Biochemist: The target is the class three stress gene repressor from Negativicutes, or possibly one domain of it: MSNIADLIEDYILRRLAAEQNRKVELKRSDIADEISCAPSQISYVLSTRFTQDKGFVVESRRGLGGFIRIGRVPLQDLIYQDILAKINTETTFDDFRNIIHYLYKREIIKKREAALMLQTISVVFDKLKPDDRVELMKSLILTLANFA

The starting design is a 94-residue minibinder: SKEELEKDIKKAIALLEKAGKYSPDDKESIEKLIALAKSIPDIPDDPDALDKVYSEMVTEINKILKSKKLSVKALQYLLAAIIIISRVFDRLAN

Computed backbone of the complex, before any changes:
């Protein structure tokens, strides 16, 4: 027997799938009517199962009479977030090259920008302090994410 | 789209201007990069002409990278501009 939280989750996932996993706007009343659940149960599911670390973006607006907007974090944004979390002072140039190669293989970046970024970083990498390397590499990844 | 191209070029120029602020010793190379970026809409529809301008930009980039007083901030702005410029050239090549 599925519990109420599972039913709420399944409803939201079905609505997302109907919108090709883009943003969907849901009324709390529609969920309550379908599932016969309390508002607190909806909030619980949103806060525990539809989180950013699980690939979701949830917006809830008090002024919209209980509307909820849910979308999946685009796969490309998840990739950038994962890369940013892994870059640290122990990251080598070979590690960075593998990151750029991965982005190129995923067709997130193209040949010219991959080649020029690698050429640029290769010239300066050993001249920079570890903290400056991290700052530069993260800034580059953030730039790619914002210009995507 | 032509509107997107011109917007990206303007953005790249603004980033190059900021890089120059943080790397005054590289002003000549940065000014050449800005001039080359401004020339992009006027490049003939010819693969050799496109490659020539791109190669000139890479030459000036390499001069800046060999600079002995290159701040992380200047590098950040330069790389952001480089990303935009690379994408502009990829769109023109296709």
């Amino acid at each position: 027997m599925s519990n109420i939280a599972d039913l709420i989750e399944d409803y939201i996932l079905r609505r997302l799938a109907a919108e090709q996993n883009r943003k969907v706007e849901l009324k709390r009343s529609d969920i309550a009517d379908e599932i016969s659940c309390a508002p607190s149960q909806i909030s619980y599911v949103l806060s525990t199962r539809f989180t950013q670390d699980k690939g979701f973006v949830v917006e809830s607006r008090r002024g919209l009479g209980g509307f909820i907007r849910i979308g999946r974090v685009p796969l490309q944004d998840l990739i950038y977030q994962d890369i940013l979390a892994k870059i640290n002072t122990e990251t080598t140039f070979d590690d960075f090259r593998n990151i750029i190669h991965y982005l190129y293989k995923r067709e997130i970046i193209k040949k010219r920008e991959a080649a020029l970024m690698l050429q640029t970083i290769s010239v300066v990498f050993d001249k920079l302090k570890p903290d400056d390397r991290v700052e530069l590499m993260k800034s580059l990844i953030l730039t790619l994410a914002n210009f995507a | 789209s032509k509107e997107e191209l011109e917007k990206d070029i303007k953005k790249a120029i603004a980033l190059l201007e900021k890089a120059g602020k943080y790397s005054p010793d590289d002003k000549e190379s940065i000014e050449k990069l800005i001039a080359l970026a401004k020339s992009i809409p006027d490049i003939p529809d010819d693969p050799d002409a496109l490659d020539k301008v791109y190669s000139e930009m890479v030459t000036e980039i390499n001069k800046i990278l060999k600079s002995k007083k290159l701040s992380v901030k200047a590098l950040q702005y330069l790389l952001a501009a480089i990303i935009i410029i690379s994408r502009v050239f990829d769109r023109l090549a296709n």

Where do they meet?

Structural biologist: Binder helix 4, helped by helix 3, lies against a mostly helical target surface. Its hydrophobic stretch includes Leu116, Val124, Leu136, Leu140 and Phe147, with Lys110, Arg112 and Glu113 at one end and Asp132 and Glu135 at the other. Every residue numbered above 100 is the target's; the others we discuss are the binder's. All structures and binding effects here are computed, not measured.

Biochemist: Is the mutant with p.Leu15Phe, p.Ile61Met, p.Leu75Tyr and p.Arg87Phe predicted to improve on the start?

Structural biologist: No, a large step backward, with no reliable bound arrangement. Positions 15 and 61 start without steady target contacts, but Leu75 nestles among target Val124, Leu128 and Leu136, and Arg87 pairs with Glu113. Aromatic rings may fit poorly there, though no single mutation can be blamed. The start remains the parent, the best design so far.

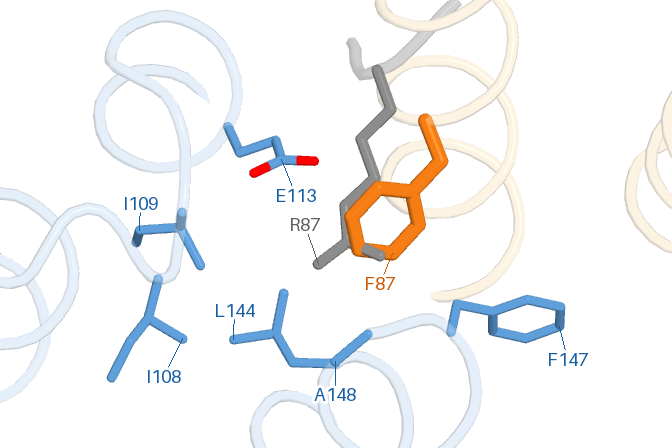
The p.Arg87Phe site near target Glu113, Leu144 and Phe147, with the old side chain gray, the new one orange and target residues blue. Throughout, dashed lines are the polar contacts of just the one model drawn; the text counts only contacts that most of the models share.

Biochemist: Briefly, p.Arg87Val alone and predicted binding?

Structural biologist: It impairs it. Valine on helix 4 still touches target Glu113 and Phe147, but loses arginine's salt bridge to the former and hydrogen bond to the latter's backbone. Binder Asp90 now sits close to Glu113, so removing the positive charge may leave two acids repelling each other.

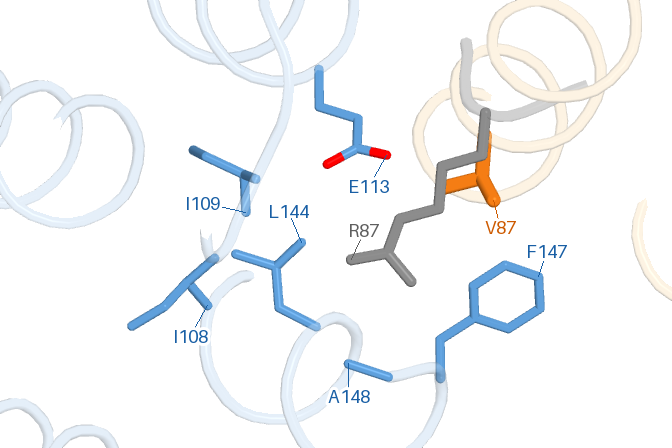
The p.Arg87Val site beside target Glu113, Leu144 and Phe147.

Biochemist: Your verdict on p.Val72Glu: a predicted help, hindrance or neither?

Structural biologist: A major hindrance, leaving the binder's placement uncertain. Val72, early in helix 4, rests against target Asp132 and Glu135. A glutamate there is probably repelled by both.

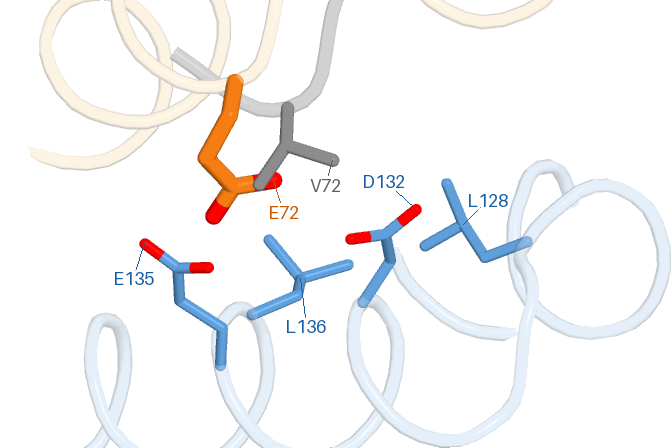
The p.Val72Glu site with target Leu128, Asp132, Glu135 and Leu136.

Biochemist: Do p.Leu65Ala, p.Val72Ile, p.Leu75Phe and p.Asp90Asn leave modelled binding better or worse?

Structural biologist: Worse. On helix 3, Ala65 loses target Thr120, though it gains a backbone hydrogen bond to Lys127. Ile72 trades Glu135 for Leu128, which Phe75 no longer contacts, and Asn90 makes a hydrogen bond to Arg112 in place of a salt bridge. Looser packing and weaker charge pairing could both contribute.

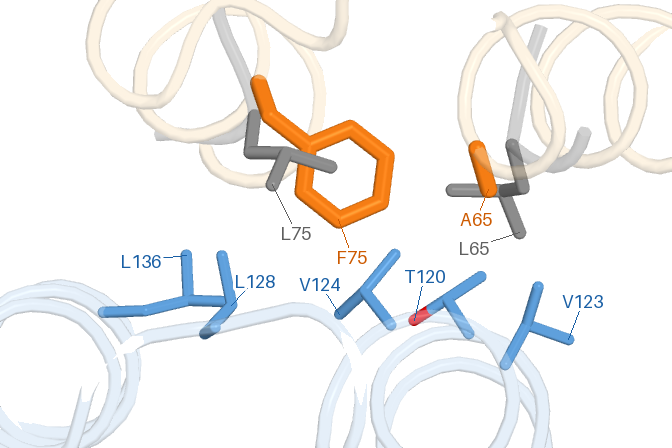
The p.Leu75Phe and p.Leu65Ala sites with target Thr120, Val123, Val124, Leu128 and Leu136.

Biochemist: Should we expect an improvement from p.Leu79Asn, p.Ile84Val, p.Arg87His and p.Phe89Trp?

Structural biologist: No, a big setback, and no dependable complex emerges. In the parent, Leu79 meets target Thr120, Leu136 and Leu140, a largely greasy patch that probably suits asparagine poorly. The other mutations alter side chains touching Phe147, Glu113 and Arg112, so the damage may be shared.

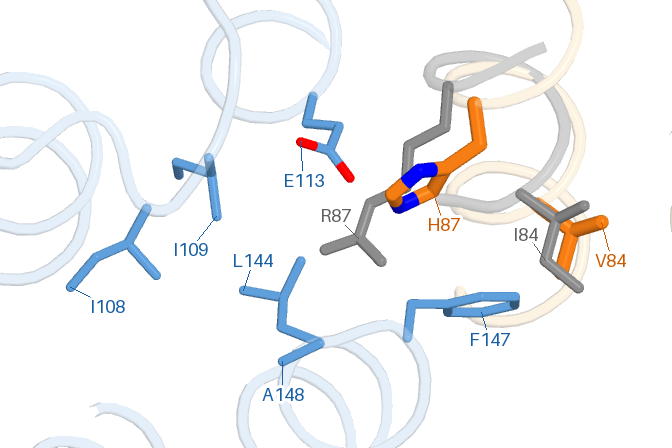
The p.Arg87His and p.Ile84Val sites near target Glu113, Leu144 and Phe147.

Biochemist: What do p.Asp45Asn, p.Lys66Glu, p.Ala93Ile and p.Asn94Asp do to predicted binding?

Structural biologist: They improve it, and this mutant becomes the parent. At the binder's C-terminus, Asp94 turns a glancing contact with target Lys110 into a salt bridge. On helix 3, Glu66 brushes Lys127, where lysine has no steady contact. Loop position 45 stays off the interface, and position 93 still only grazes Arg112. Placing acids near target lysines plausibly helps, but neither mutation is tested alone.

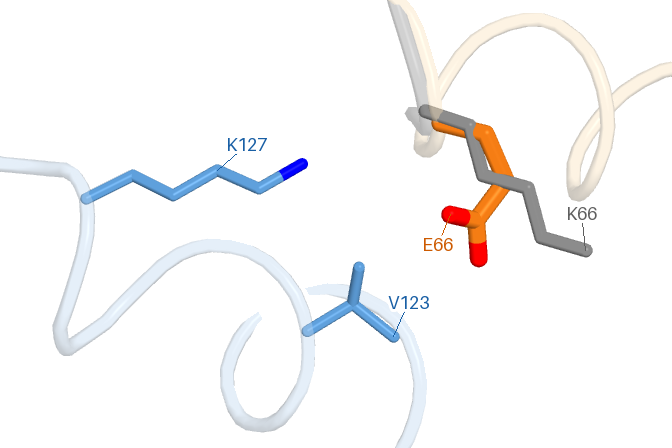
The p.Lys66Glu site with target Val123 and Lys127.

Biochemist: Are p.Lys11Trp, p.Val72Gly, p.Phe89Asp and p.Asp94Gln a help or a hindrance in the predictions?

Structural biologist: A severe hindrance, with no clear binding mode. Lys11 has no steady contact in this parent, but glycine removes the side chain lying against target Asp132 and Glu135 and may loosen helix 4. The mutant also gives up the ring against Arg112 and the charge paired with Lys110.

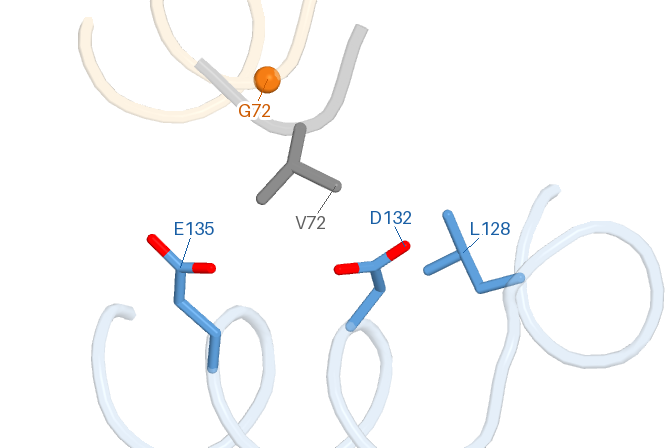
The p.Val72Gly site beside target Leu128, Asp132 and Glu135.

Biochemist: Tell me whether p.Leu79Ile leaves computed binding better or worse.

Structural biologist: Worse. Isoleucine keeps the same target partners, Thr120, Leu136 and Leu140, and binder Asp51 even gains a salt bridge with Arg112, so the contacts don't explain it. Perhaps branching next to the backbone suits this helical position less well.

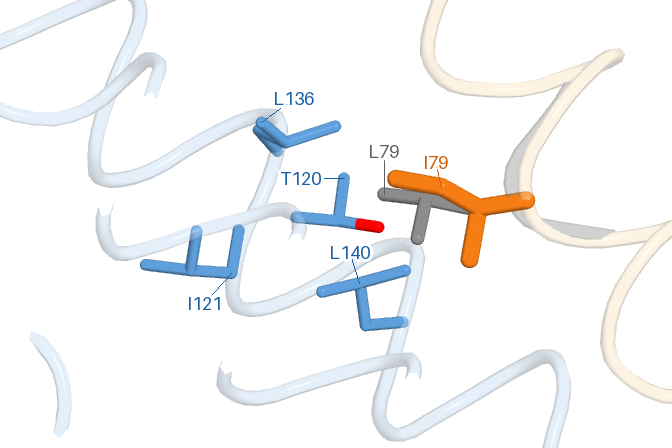
The p.Leu79Ile site among target Thr120, Ile121, Leu136 and Leu140.

Biochemist: Is the mutant with p.Ala80Leu, p.Ile82Trp, p.Ile83Trp and p.Ser86Lys predicted to beat the parent?

Structural biologist: No, it falls far behind and cannot be placed with confidence. In the parent, Ala80 skims target Thr143 and Phe147, Ile82 meets Leu116, and Ile83 fits against Met117, Thr143, Leu144 and Phe147. Enlarging them all probably overcrowds helix 4's binding face, while Lys86 would bring positive charge near Arg112.

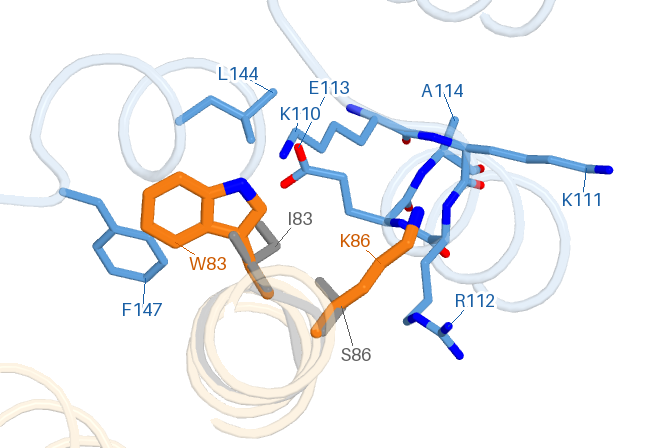
The p.Ile83Trp and p.Ser86Lys sites, overlaid on the parent's pose, with target Arg112, Glu113, Leu144 and Phe147.

Biochemist: Briefly, p.Tyr54Leu, p.Val58Ser, p.Leu75Val and p.Arg87Met, and expected binding?

Structural biologist: They impair it greatly. Leu54 loses tyrosine's contact with target Leu116 and hardly reaches Arg112. Ser58 swaps Leu116 for a hydrogen bond to Gln119, which binder Asn62 loses. Val75 keeps Leu136 but lets go of Val124 and Leu128. Met87 touches Glu113 and Phe147 without a salt bridge, again leaving Asp90 near Glu113. Lost packing and charge repulsion probably add up.

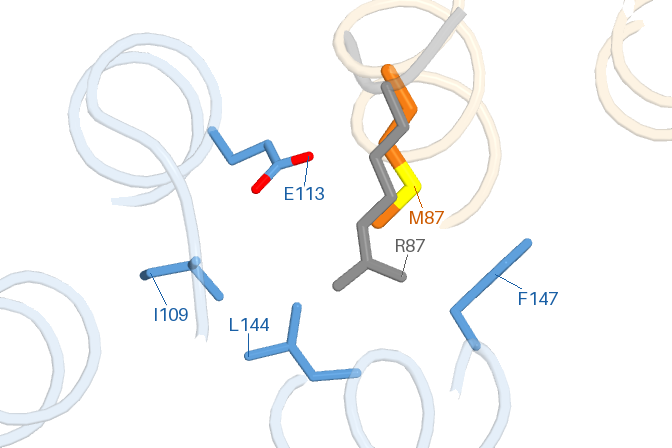
The p.Arg87Met site with target Ile109, Glu113, Leu144 and Phe147.

Biochemist: What is the predicted verdict on p.Ala80Met, p.Ile83Leu, p.Arg87Met and p.Asp90Ser?

Structural biologist: A help, and all four enter the parent. Met80 reaches target Ser139. Leu83 gives up Phe147 but adds Glu113 and Leu140, while Met87 lies against Glu113, Leu144 and Phe147. The salt bridges from positions 87 and 90 disappear, but Ser90 hydrogen-bonds to Glu113 and binder Asp51 pairs with Arg112. My inference is that an uncharged residue at 87 works better once the acid at 90 goes too, though that pairing isn't isolated.

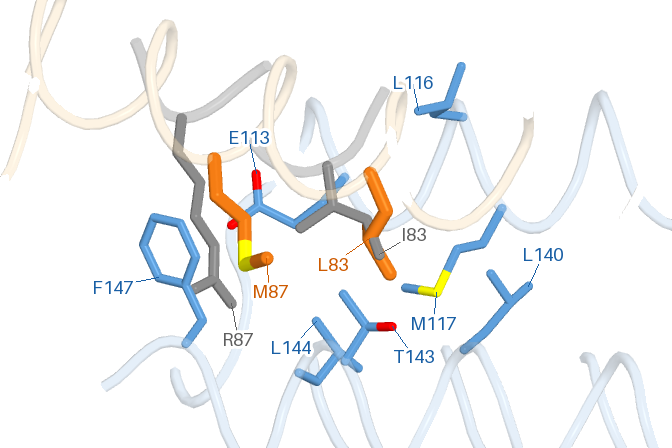
The p.Ile83Leu and p.Arg87Met sites with target Glu113, Met117, Leu140, Leu144 and Phe147.

Biochemist: Is modelled binding better or worse with p.Ile61Val?

Structural biologist: Better, so it is carried forward. Ile61 on helix 3 only grazes target Thr120, and valine has no steady target contact, so the contacts offer no explanation. The smaller side chain might let the binder's helices settle differently.

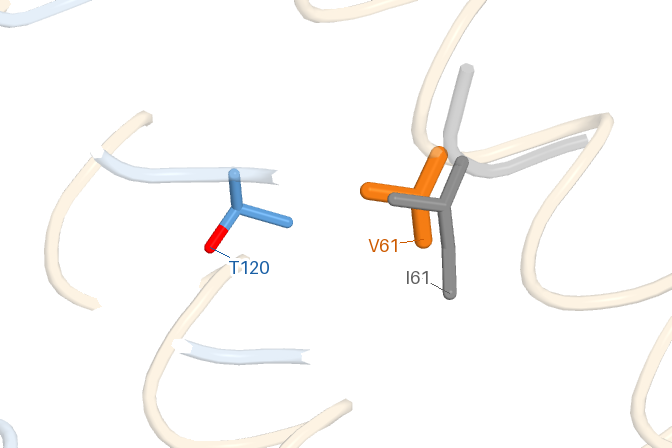
The p.Ile61Val site near target Thr120.

Biochemist: Are p.Asp8Asn, p.Leu75Ala, p.Ile82Asp and p.Arg91Gly predicted to be an improvement?

Structural biologist: No, a long step backward, without a trustworthy docked structure. In the parent, Asp8 on helix 1 and Arg91 on helix 4 both touch target Phe147. Alanine probably underfills Leu75's hydrophobic patch, and Asp82 would put a charge against Leu116. Any of these mutations could contribute.

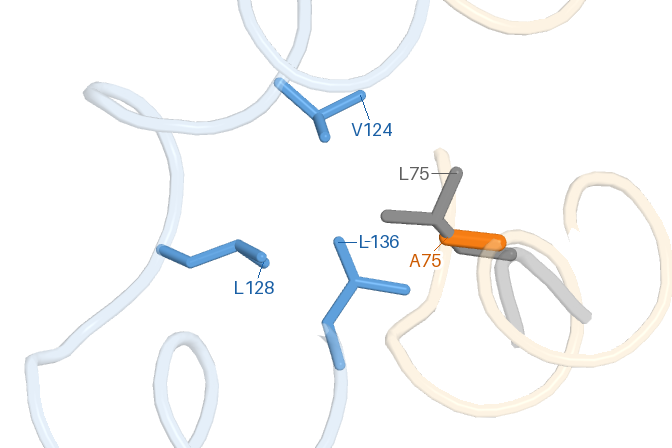
The p.Leu75Ala site with target Val124, Leu128 and Leu136.

Biochemist: How do p.Tyr54Met, p.Val61Ile, p.Leu65Ala and p.Glu66Lys affect computed binding?

Structural biologist: They impair it sharply. Met54 keeps target Arg112, but Ala65 loses Thr120, Lys66 brings a like charge near Lys127, and Ile61 undoes a favorable mutation. Elsewhere, Asn62, Leu75 and Met80 lose their contacts with Gln119, Leu128 and Ser139, respectively. Gains at the other end, including a renewed salt bridge from Asp94 to Lys110, apparently cannot compensate.

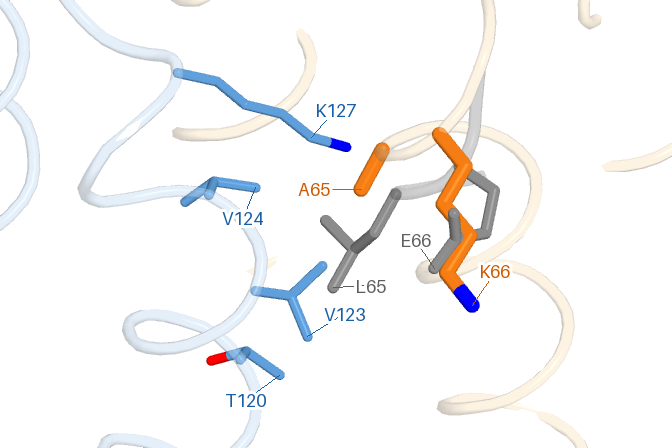
The p.Leu65Ala and p.Glu66Lys sites with target Thr120, Val123, Val124 and Lys127.

Biochemist: Do you expect p.Tyr54Arg, p.Leu65Phe, p.Ile82Leu and p.Asp94Asn to help or hinder?

Structural biologist: To hinder, badly; the prediction settles on no convincing complex. Arginine would face target Arg112, tyrosine's partner, and phenylalanine may be too bulky where Leu65 meets Thr120. Leu82 changes the shape presented to Leu116, and Asn94 removes an acid near Lys110. Their effects can't be separated.

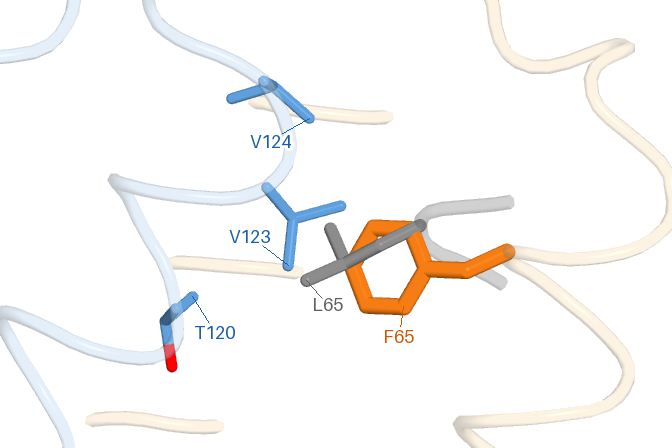
The p.Leu65Phe site beside target Thr120, Val123 and Val124.

Biochemist: Which design comes out best overall?

Structural biologist: The one carrying p.Asp45Asn, p.Ile61Val, p.Lys66Glu, p.Ala80Met, p.Ile83Leu, p.Arg87Met, p.Asp90Ser, p.Ala93Ile and p.Asn94Asp. It is predicted to bind far better than the start, with a confidently modelled interface: SKEELEKDIKKAIALLEKAGKYSPDDKESIEKLIALAKSIPDIPNDPDALDKVYSEMVTEVNKILESKKLSVKALQYLLMAILIISMVFSRLID

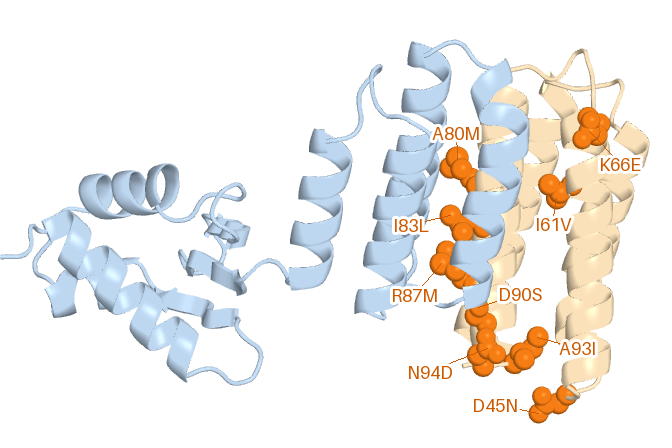
The whole final complex, with the target pale blue, the binder pale orange and side chains that differ from the start as orange spheres.

Biochemist: So what does this target want from a binder?

Structural biologist: The predictions favor a helix 4 face of medium-sized hydrophobic side chains. Leu75 meets target Val124, Leu128 and Leu136; Leu79, preferred over isoleucine, meets Thr120 and Leu136; and Ile82 covers Leu116. Met80 reaches Ser139, while Leu83, Ile84 and Met87 share the patch around Leu140, Thr143, Leu144 and Phe147. Helix 3 adds Tyr54 against Arg112, polar Asn62 at Gln119 and Leu65 on Thr120, with valine preferred over isoleucine at 61.

At the edges, they favor uncharged Val72 by target Asp132, small polar Ser86 and Ser90 by Glu113, and acids near the basic residues, such as Asp51 at Arg112. They disfavor an acid at 72, and apparently an acid at 90 once Arg87 is gone. Shrinking Leu65 or Leu75, or putting polar groups or large rings into the hydrophobic face, also looks unfavorable, though that evidence comes only from mutants with several mutations at once.